# Step-by-step notes on a nanobody against a CutC family protein

The target is a CutC family protein (PF03932) from Bombilactobacillus, and the sequence used may be one domain of it. The binder is a nanobody of 114 residues.

Target sequence: MIKEVCVGDYRAALRALKHGANRLELNADLAQGGITPSIGVIQQTTQLAHQYNVPVIVMVRPRGGNFIYSNDEIEIMRLDAQKIAQVGADGIAIGILTSHRQIQTEQLLYVIKDLNIELVFHMAFDEISNQKLALQWLIEHNFQRILTHGGPLEQPLNIKHLQELIEQANNQIQILPGGGVTKKNVADIIRVLDVNQAHGTKIV

Starting binder sequence: DVQLQESGGGLVQAGGSLRLSCAASGSVLSFLSMGWWRQAPGKEREFVARILNGSKTTLADSVKGRFTISIDSAENTLALQMNRLKPEDTAVYYCFAFLDRIYWGQGTQVTVSS

Computed backbone of the complex, before any changes:
């Protein structure tokens, strides 16, 4: 079982590693839903996690709020992603949407162009109106995982919808359940969904 | 049970070249990524190069244009070709592989004399 811990700084990463995290999603400012951390945090946390044989996925998100970005914000995301890869982080989490709740494919491809690192589409996926089309697009563009709650965060994990996504994925992309996954419920979620990984702030 | 073994380290004069190899106990193509980190005396371990899905490469800025990372399918090894070596490239070079977690080799010493 891969337990991915969502962490907001170096101290939280160290705590997660000591408590048996199998992968880190590294953010700054979890109060804003997670944004891109400083390059110093990224570099030092990656070096630390690697001592535990743990990979680090870094958030690429220039601000809180929606996932509809200006050209300047897209350029910030591109520059940040390049530096993340260059310091040896293992992957990125990213999500870019149109005002019509679809993947902004042109902007997303621009940010990840020649970025040879593991790609995760984060929980912006839950805002997408045509998730079946988006899932297929992410498969075709070599994303490794989709982080999803299966529905609104205010409700429990939408097991039925997650099962539908897993079936459609057909092992071509990983569906990573997140939001409300804790140490107490992770075993049941893994069993019910027949997956081997989950994501949470309190999963360890 | 993944095991990684580095080879090809040694002593070389500045401006020279070395080729490091890393053998894996399974297929080198079975990993999501493989690569190299290095640790100079008194310094923290630093990223050198990564190859993703056996073909897509990333190099640290400090080695761009001088180092090349590749998979040798016939030998089932990861390689690091190091050209125009500088004294500051002196370090222990560690092979890594990433699949479900990070796997490390034992390291091979590279020493670049002036």
């Amino acid at each position: 079982m891969i337990k991915e811990v969502c962490v907001g700084d170096y101290r939280a990463a160290l705590r997660a590693l000591k408590h048996g995290a199998n992968r880190l999603e590294l953010n700054a400012d979890l109060a804003q839903g997670g944004i891109t951390p400083s390059i110093g945090v990224i570099q030092q946390t990656t070096q630390l996690a690697h001592q535990y044989n743990v990979p680090v996925i870094v958030m690429v998100r220039p601000r809180g709020g929606n996932f509809i970005y200006s050209n300047d914000e897209i350029e910030i995301m591109r520059l940040d992603a390049q530096k993340i890869a260059q310091v040896g982080a293992d992957g990125i989490a990213i999500g870019i949407l149109t005002s019509h709740r679809q993947i902004q494919t042109e902007q997303l491809l621009y940010v990840i162009k020649d970025l040879n690192i593991e790609l995760v589409f984060h929980m912006a996926f839950d805002e997408i109106s045509n998730q079946k089309l988006a899932l297929q697009w992410l498969i075709e563009h070599n994303f490794q995982r989709i982080l999803t709650h299966g529905g609104p965060l205010e409700q429990p994990l939408n097991i039925k919808h997650l099962q539908e996504l897993i079936e459609q994925a057909n092992n071509q992309i990983q569906i990573l359940p997140g939001g409300g996954v804790t140490k107490k419920n992770v075993a049941d979620i893994i069993r019910v969904l027949d997956v081997n990984q989950a994501h949470g702030t309190k999963i360890v | 049970d993944v095991q990684l073994q580095e080879s090809g380290g040694g002593l070389v004069q500045a401006g020279g070249s070395l080729r490091l190899s890393c053998a894996a106990s399974g297929s080198v193509l079975s990993f999501l990524s493989m690569g190299w980190w290095r640790q100079a005396p008194g310094k923290e371990r630093e990223f050198v190069a990564r190859i993703l899905n056996g073909s897509k490469t990333t190099l640290a800025d400090s080695v761009k244009g001088r180092f090349t990372i590749s998979i040798d399918s016939a030998e089932n090894t990861l390689a690091l070709q190091m050209n125009r070596l500088k004294p500051e490239d002196t370090a222990v070079y560690y092979c890594f592989a990433f699949l479900d977690r990070i796997y490390w080799g034992q390291g091979t010493q590279v020493t670049v004399s002036s």

Every statement about binding here comes from computed structure predictions, not from measurements. Both chains are numbered sequentially from the first residue shown, so the nanobody numbers don't follow an antibody scheme.

The site on the target is mostly loops and helix ends. One side is formed by the helix residues Thr46, Gln47 and His50 and the loop residues Asn53 and Pro55. Across from it lie Ala85, Gln86 and Val87 at a helix end, running into the loop Gly88, Ala89 and Asp90. A further stretch holds Asn116 and Ile117, with Glu118 and Gln144 close by.

In the starting design, the binder's CDR2 covers the Asn116 stretch. Its Arg50 side chain hydrogen-bonds to the target's backbone at Ala85, Ala89 and Asn116, while binder Leu52, Lys56, Thr57 and Thr58 also meet Asn116. CDR3 places Phe98 and Ile102 near target Pro55. The framework adds Trp37, Glu44, Arg45, Phe47 and Trp104, and CDR1 adds Leu32.

The starting design is the first current lead. Each step tests one change on the current lead.

## 1. Asp100Val

This change replaces an acidic CDR3 residue with a small greasy one. Binding strength for the Asp100Val variant is predicted to be lower than for the starting design, which stays the current lead.

Asp100 sits at the edge of the interface, with only slight contact to target Ile2 and Asn22. Val100 settles against Ile2, a sensible greasy pairing, but binder Glu44 loses its contact with target Gln47. The loss of the negative charge at position 100 may matter more than the new contact, though the contacts alone don't settle it.

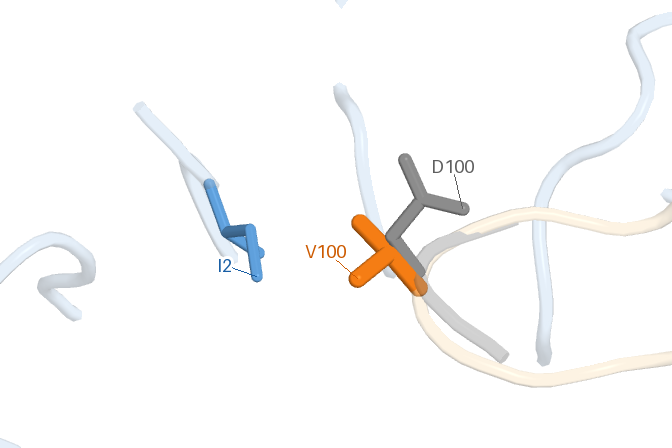
Close-up of Asp100Val with target residue Ile2; the old side chain is gray, the new one orange and the target's residues blue. The close-ups each come from a single predicted structure, whose polar contacts are dashed; the text goes by what most predictions agree on, which may be fewer bonds.

## 2. Arg50Lys

Here the central CDR2 arginine becomes lysine, which keeps the positive charge. Arg50Lys, compared with the current lead, is predicted to reduce affinity for the target by a large margin. The starting design remains the lead.

Arg50 hydrogen-bonds through its side chain to the target's backbone at Ala85, Ala89 and Asn116, and it lies against Ile117. With Lys50, the prediction no longer places the binder reliably, so there are no new contacts to compare. Lysine has a smaller polar group than arginine and probably cannot replace that whole set of hydrogen bonds. Positive charge alone doesn't seem to be enough.

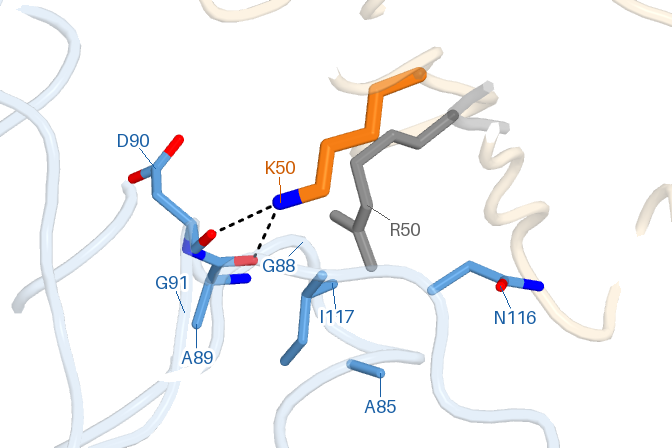
Close-up of Arg50Lys with target residues Ala85, Gly88, Ala89, Asp90, Gly91, Asn116 and Ile117.

## 3. Leu52Met

This change, also in CDR2, swaps one greasy side chain for a longer, more flexible one. The expected outcome of Leu52Met is a gain in binding to the target, and the variant becomes the current lead.

Leu52 rests against target Asn116 and Ile117, and Met52 touches the same two residues. The contact list therefore doesn't explain the gain. One possibility is that the flexible methionine fits more snugly over this small patch.

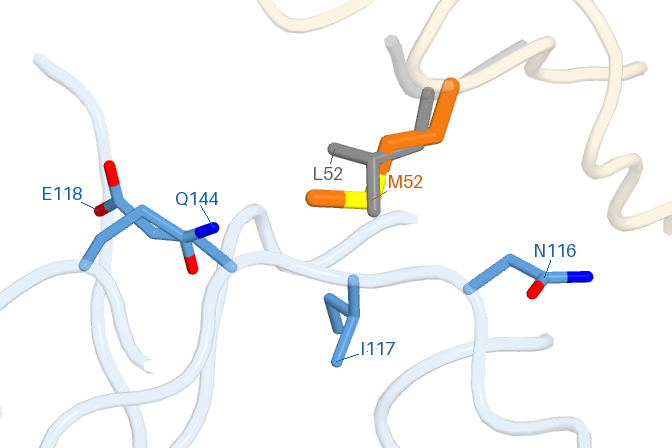
Close-up of Leu52Met with target residues Asn116, Ile117, Glu118 and Gln144.

## 4. Arg50Met

Position 50 changes again, this time to an uncharged, greasy side chain, in the lead that carries Met52. Provided Arg50Met is present, the binder's hold on the target is predicted to loosen greatly. The lead from step 3 stays.

Arg50 still hydrogen-bonds to the target's backbone at Ala85, Ala89 and Asn116. Met50 can't form such hydrogen bonds, and the model gives no dependable position for the binder. The likely reason is that polar backbone groups on the target lose their partner.

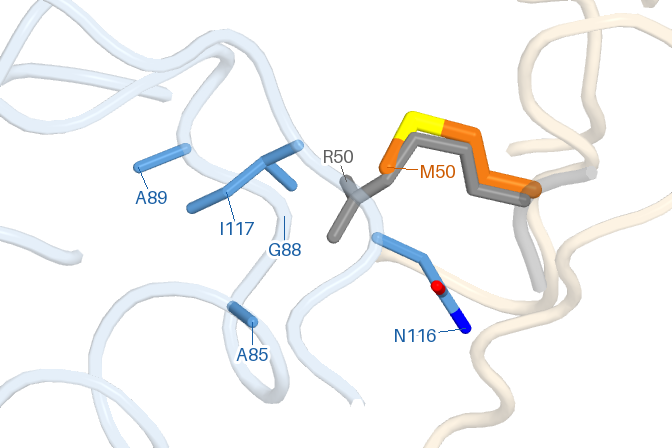
Close-up of Arg50Met with target residues Ala85, Gly88, Ala89, Asn116 and Ile117.

## 5. Thr58Val

This change in CDR2 trades a small polar side chain for a greasy one of similar size. Binding of this binder to the target, given Thr58Val, is predicted to rise, and the variant becomes the current lead.

Thr58 touches target Ala85, and its side chain hydrogen-bonds to the backbone of Asn116. Val58 gives up that hydrogen bond but lies against both Ala85 and Asn116. Binder Arg50 also shifts its contacts: it lets go of the Asn116 backbone, hydrogen-bonds to the backbone of Gly88, forms a salt bridge with Asp90 and rests on Ile117. The new salt bridge may more than repay the lost hydrogen bonds.

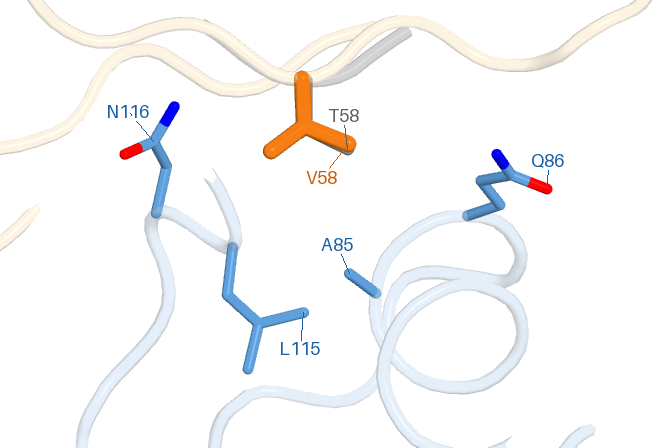
Close-up of Thr58Val with target residues Ala85, Gln86, Leu115 and Asn116.

## 6. Arg50His

The change puts a smaller, ring-shaped polar side chain at position 50. Binding strength for the Arg50His variant is predicted to be lower than for the current lead, which is kept.

In the lead, Arg50 hydrogen-bonds to the backbone of target Gly88 and Ala89, pairs with Asp90 and touches Ile117. His50 keeps the Ile117 contact and hydrogen-bonds to the backbone of Asn116, but the links to Gly88, Ala89 and Asp90 are gone. Binder Glu44 also loses a hydrogen bond to target Gln44. Histidine is shorter than arginine and probably can't serve the whole loop.

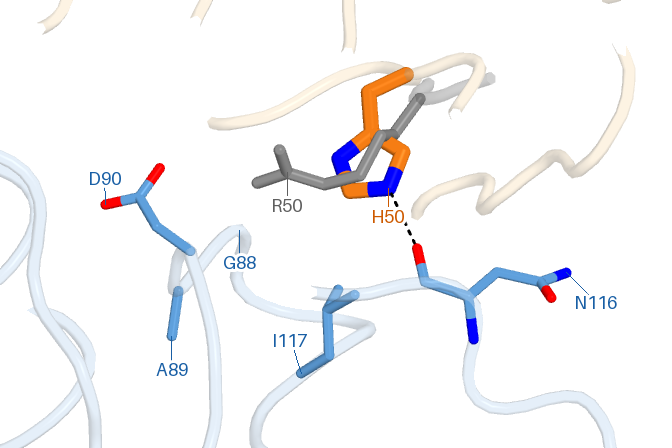
Close-up of Arg50His with target residues Gly88, Ala89, Asp90, Asn116 and Ile117.

## 7. Asp100Lys

This change reverses the charge at CDR3 position 100. Asp100Lys, compared with the current lead, is predicted to reduce affinity for the target severely. The lead doesn't change.

Asp100 has only marginal contact with target Ile2 and Pro55, so few direct contacts are at stake. Even so, the Lys100 variant has no trustworthy predicted placement on the target. The swap from negative to positive charge is the likeliest cause, but the contacts don't show how it acts.

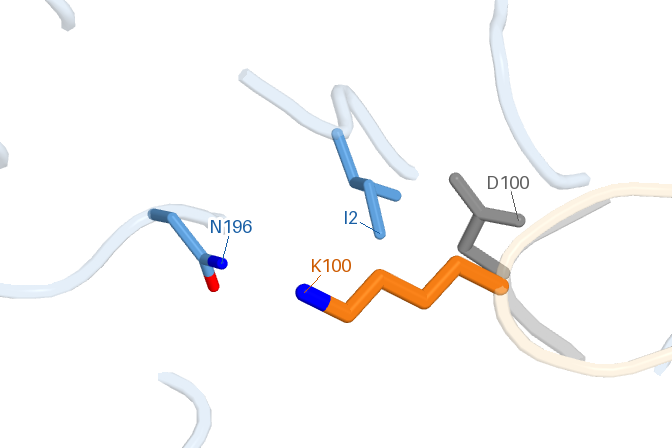
Close-up of Asp100Lys with target residues Ile2 and Asn196.

## 8. Ile102Tyr

Here a compact greasy CDR3 residue becomes a large aromatic one with a polar group. The expected outcome of Ile102Tyr is a heavy loss of binding to the target, so the lead from step 5 stays.

Ile102 lies against target Asn53 and Pro55, and its backbone hydrogen-bonds to the backbone of Asn53. Tyr102 keeps both side-chain contacts, adds His50 and forms hydrogen bonds to His50 and Asp90, yet the backbone link to Asn53 disappears. Elsewhere, binder Trp37 gains Gln47, while Leu32 loses Gln144 and Glu44 loses Gln44 and Gln47. The bulk of tyrosine probably disturbs the surrounding fit more than its new contacts help.

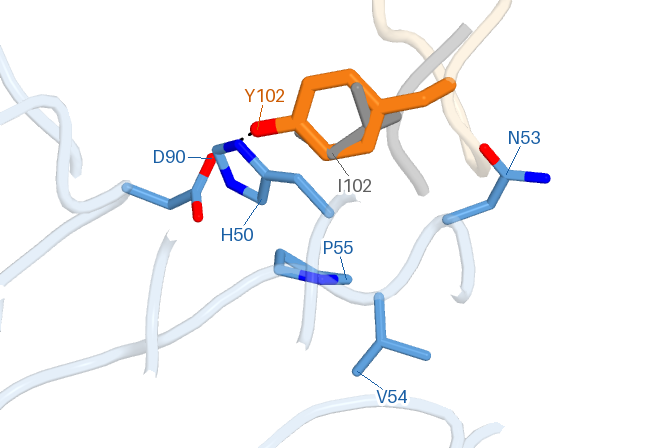
Close-up of Ile102Tyr with target residues His50, Asn53, Val54, Pro55 and Asp90.

## 9. Thr57Ile

This change makes a polar CDR2 residue greasy and bulkier. Provided Thr57Ile is present, the binder's hold on the target is predicted to loosen, and the current lead is retained.

Thr57 meets the target through its backbone, which hydrogen-bonds to Asn116. Ile57 makes the same hydrogen bond, as a backbone contact can survive a change of side chain. The recorded contacts therefore give no reason for the weaker prediction.

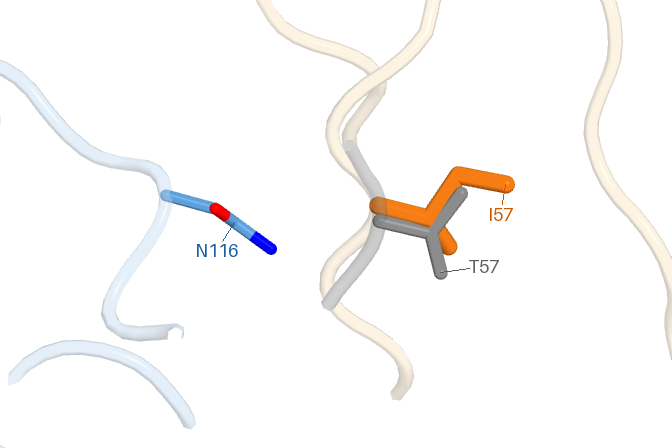
Close-up of Thr57Ile with target residue Asn116.

## 10. Lys56Arg

The change keeps the positive charge in CDR2 but enlarges the group that carries it. Binding of this binder to the target, given Lys56Arg, is predicted to drop. The lead stays as it is.

Both Lys56 and Arg56 rest against target Asn116, and no other contact changes. Arginine's larger end group may suit this spot less well, but nothing in the contacts confirms that.

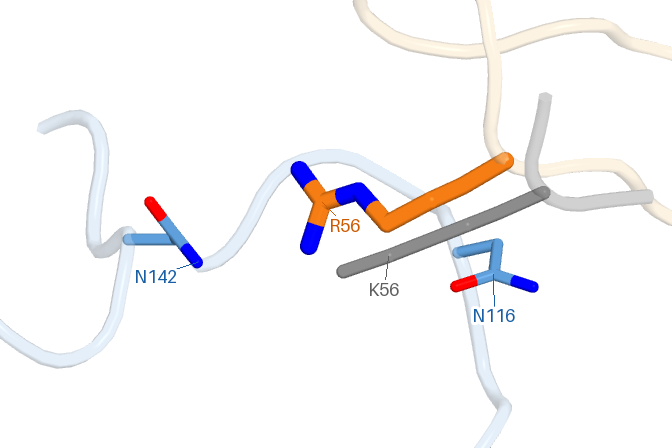
Close-up of Lys56Arg with target residues Asn116 and Asn142.

## 11. Ile102Leu

Position 102 now changes between two greasy side chains of equal size but different shape. Binding strength for the Ile102Leu variant is predicted to be lower than for the current lead, which carries on.

Leu102 keeps the backbone hydrogen bond to target Asn53 and the contact with that residue. It gains His50 but loses Pro55. The shape of isoleucine, branched close to the backbone, may simply fit this pocket better.

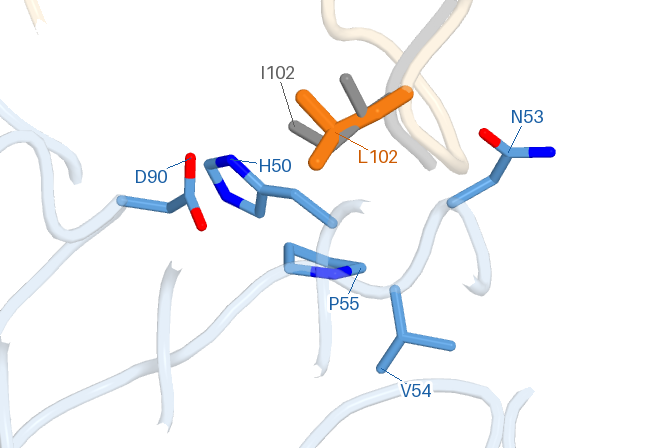
Close-up of Ile102Leu with target residues His50, Asn53, Val54, Pro55 and Asp90.

## 12. Met52Tyr

This change replaces the methionine gained in step 3 with a large aromatic residue. Met52Tyr, compared with the current lead, is predicted to reduce affinity for the target, so Met52 stays.

Met52 touches target Asn116 and Ile117. Tyr52 keeps both, reaches Glu118 as well and hydrogen-bonds to Gln144. More contacts thus come with weaker predicted binding. The rigid, bulky ring may cost more in fit than it earns, though the contacts don't show where.

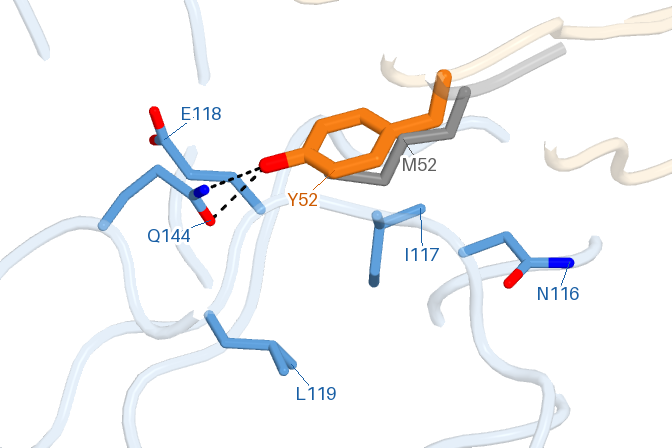
Close-up of Met52Tyr with target residues Asn116, Ile117, Glu118, Leu119 and Gln144.

## 13. Phe98Leu

Here a large aromatic CDR3 residue becomes a smaller greasy one. The expected outcome of Phe98Leu is a gain in binding to the target, and the variant becomes the current lead.

Phe98 lies against target Pro55, Asp90 and Glu118, while Leu98 keeps only Pro55. In exchange, binder Ile102 picks up contacts with His50 and Val54. The smaller side chain probably gives Ile102 room to settle more deeply, and a greasy residue loses little by leaving two acidic ones.

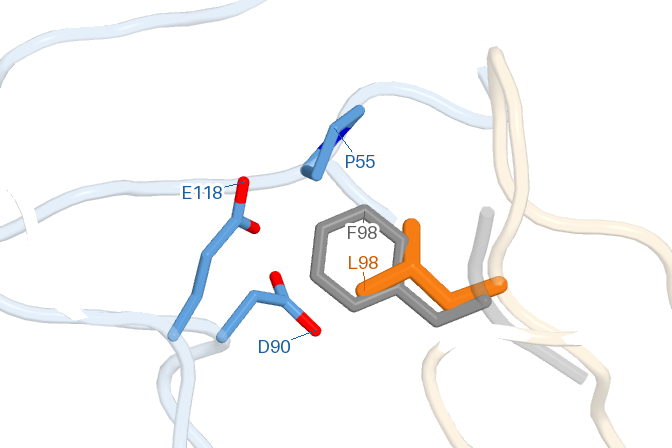
Close-up of Phe98Leu with target residues Pro55, Asp90 and Glu118.

## 14. Arg50Ile

The change puts a branched greasy side chain at position 50. Provided Arg50Ile is present, the binder's hold on the target is predicted to loosen drastically. The lead from step 13 remains.

Arg50 hydrogen-bonds to the backbone of target Gly88 and Ala89, pairs with Asp90 and rests on Ile117. Ile50 could at best keep the greasy part of this, and the predicted complex loses any clear arrangement. An uncharged side chain leaves Asp90 without its partner, which probably weighs heavily.

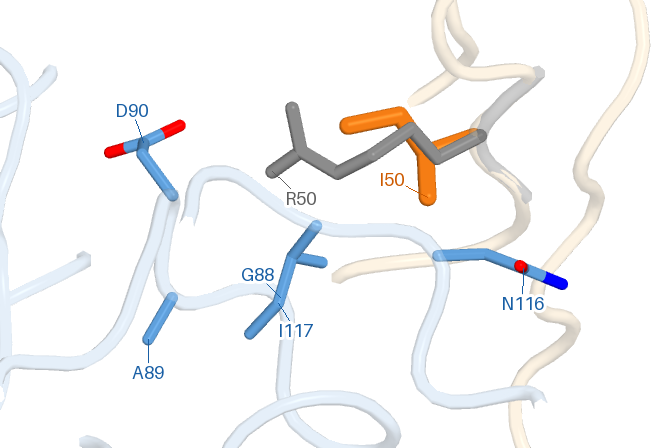
Close-up of Arg50Ile, with the variant laid onto the earlier design's pose, and target residues Gly88, Ala89, Asp90, Asn116 and Ile117.

## 15. Arg50Leu

This change tries another greasy side chain at the same position. Binding of this binder to the target, given Arg50Leu, is predicted to drop sharply, and the current lead is unchanged.

The same contacts with Gly88, Ala89, Asp90 and Ile117 are at stake. Leu50 can neither hydrogen-bond through its side chain nor pair with Asp90, and again the model can't settle where the binder sits. The missing polar, charged group is the likely reason.

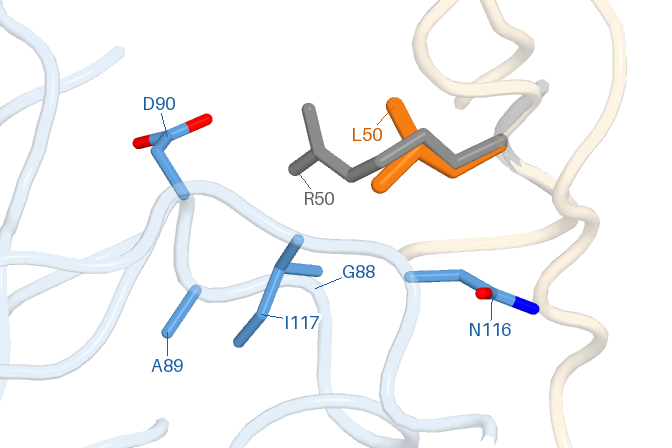
Close-up of Arg50Leu, with the variant laid onto the earlier design's pose, and target residues Gly88, Ala89, Asp90, Asn116 and Ile117.

## The final design

The best design overall is the lead from step 13, which carries Leu52Met, Thr58Val and Phe98Leu. It is predicted to bind far more strongly than the starting design.

Final binder sequence: DVQLQESGGGLVQAGGSLRLSCAASGSVLSFLSMGWWRQAPGKEREFVARIMNGSKTVLADSVKGRFTISIDSAENTLALQMNRLKPEDTAVYYCFALLDRIYWGQGTQVTVSS

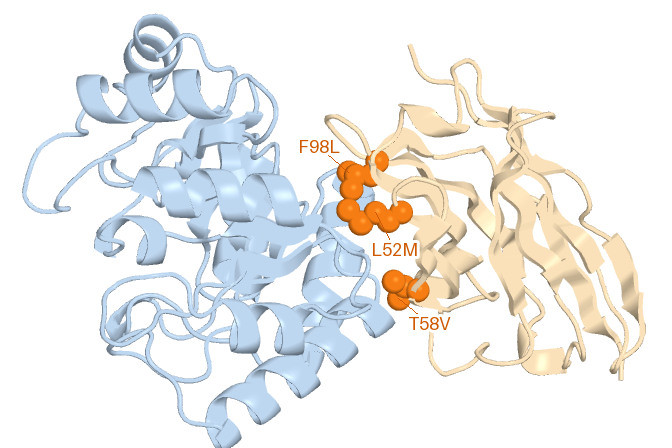
The whole final complex, with the target in pale blue, the binder in pale orange and the side chains that differ from the start as orange spheres.

## What this target wants from a binder

The predictions favor arginine at binder position 50 above all. It serves the target's Gly88, Ala89 and Asp90 loop with hydrogen bonds and charge together. Lysine, methionine, isoleucine and leucine all cost a great deal there, and histidine costs less but still clearly.

Around Asn116 and Ile117, modest side chains do best. Methionine is favored at position 52 over leucine and, in a later lead, over tyrosine. Valine is favored over threonine at 58, where the gain comes along with new Arg50 contacts. Threonine at 57 and lysine at 56 are worth keeping, although the contacts don't say why.

Near His50, Asn53, Val54 and Pro55, the predictions favor isoleucine at 102 and leucine at 98. Both replacements at 102 were tested while phenylalanine was still at 98, so they might behave differently now. At 100, aspartate is preferred over valine and strongly over lysine, despite its slight contact.

The things to avoid are losing the arginine at 50, placing a positive charge at 100, and adding aromatic bulk at 52 or 102 just to collect contacts. Leu32, Trp37, Glu44, Arg45, Phe47 and Trp104 also touch the target, but none of them was changed, so their importance remains untested.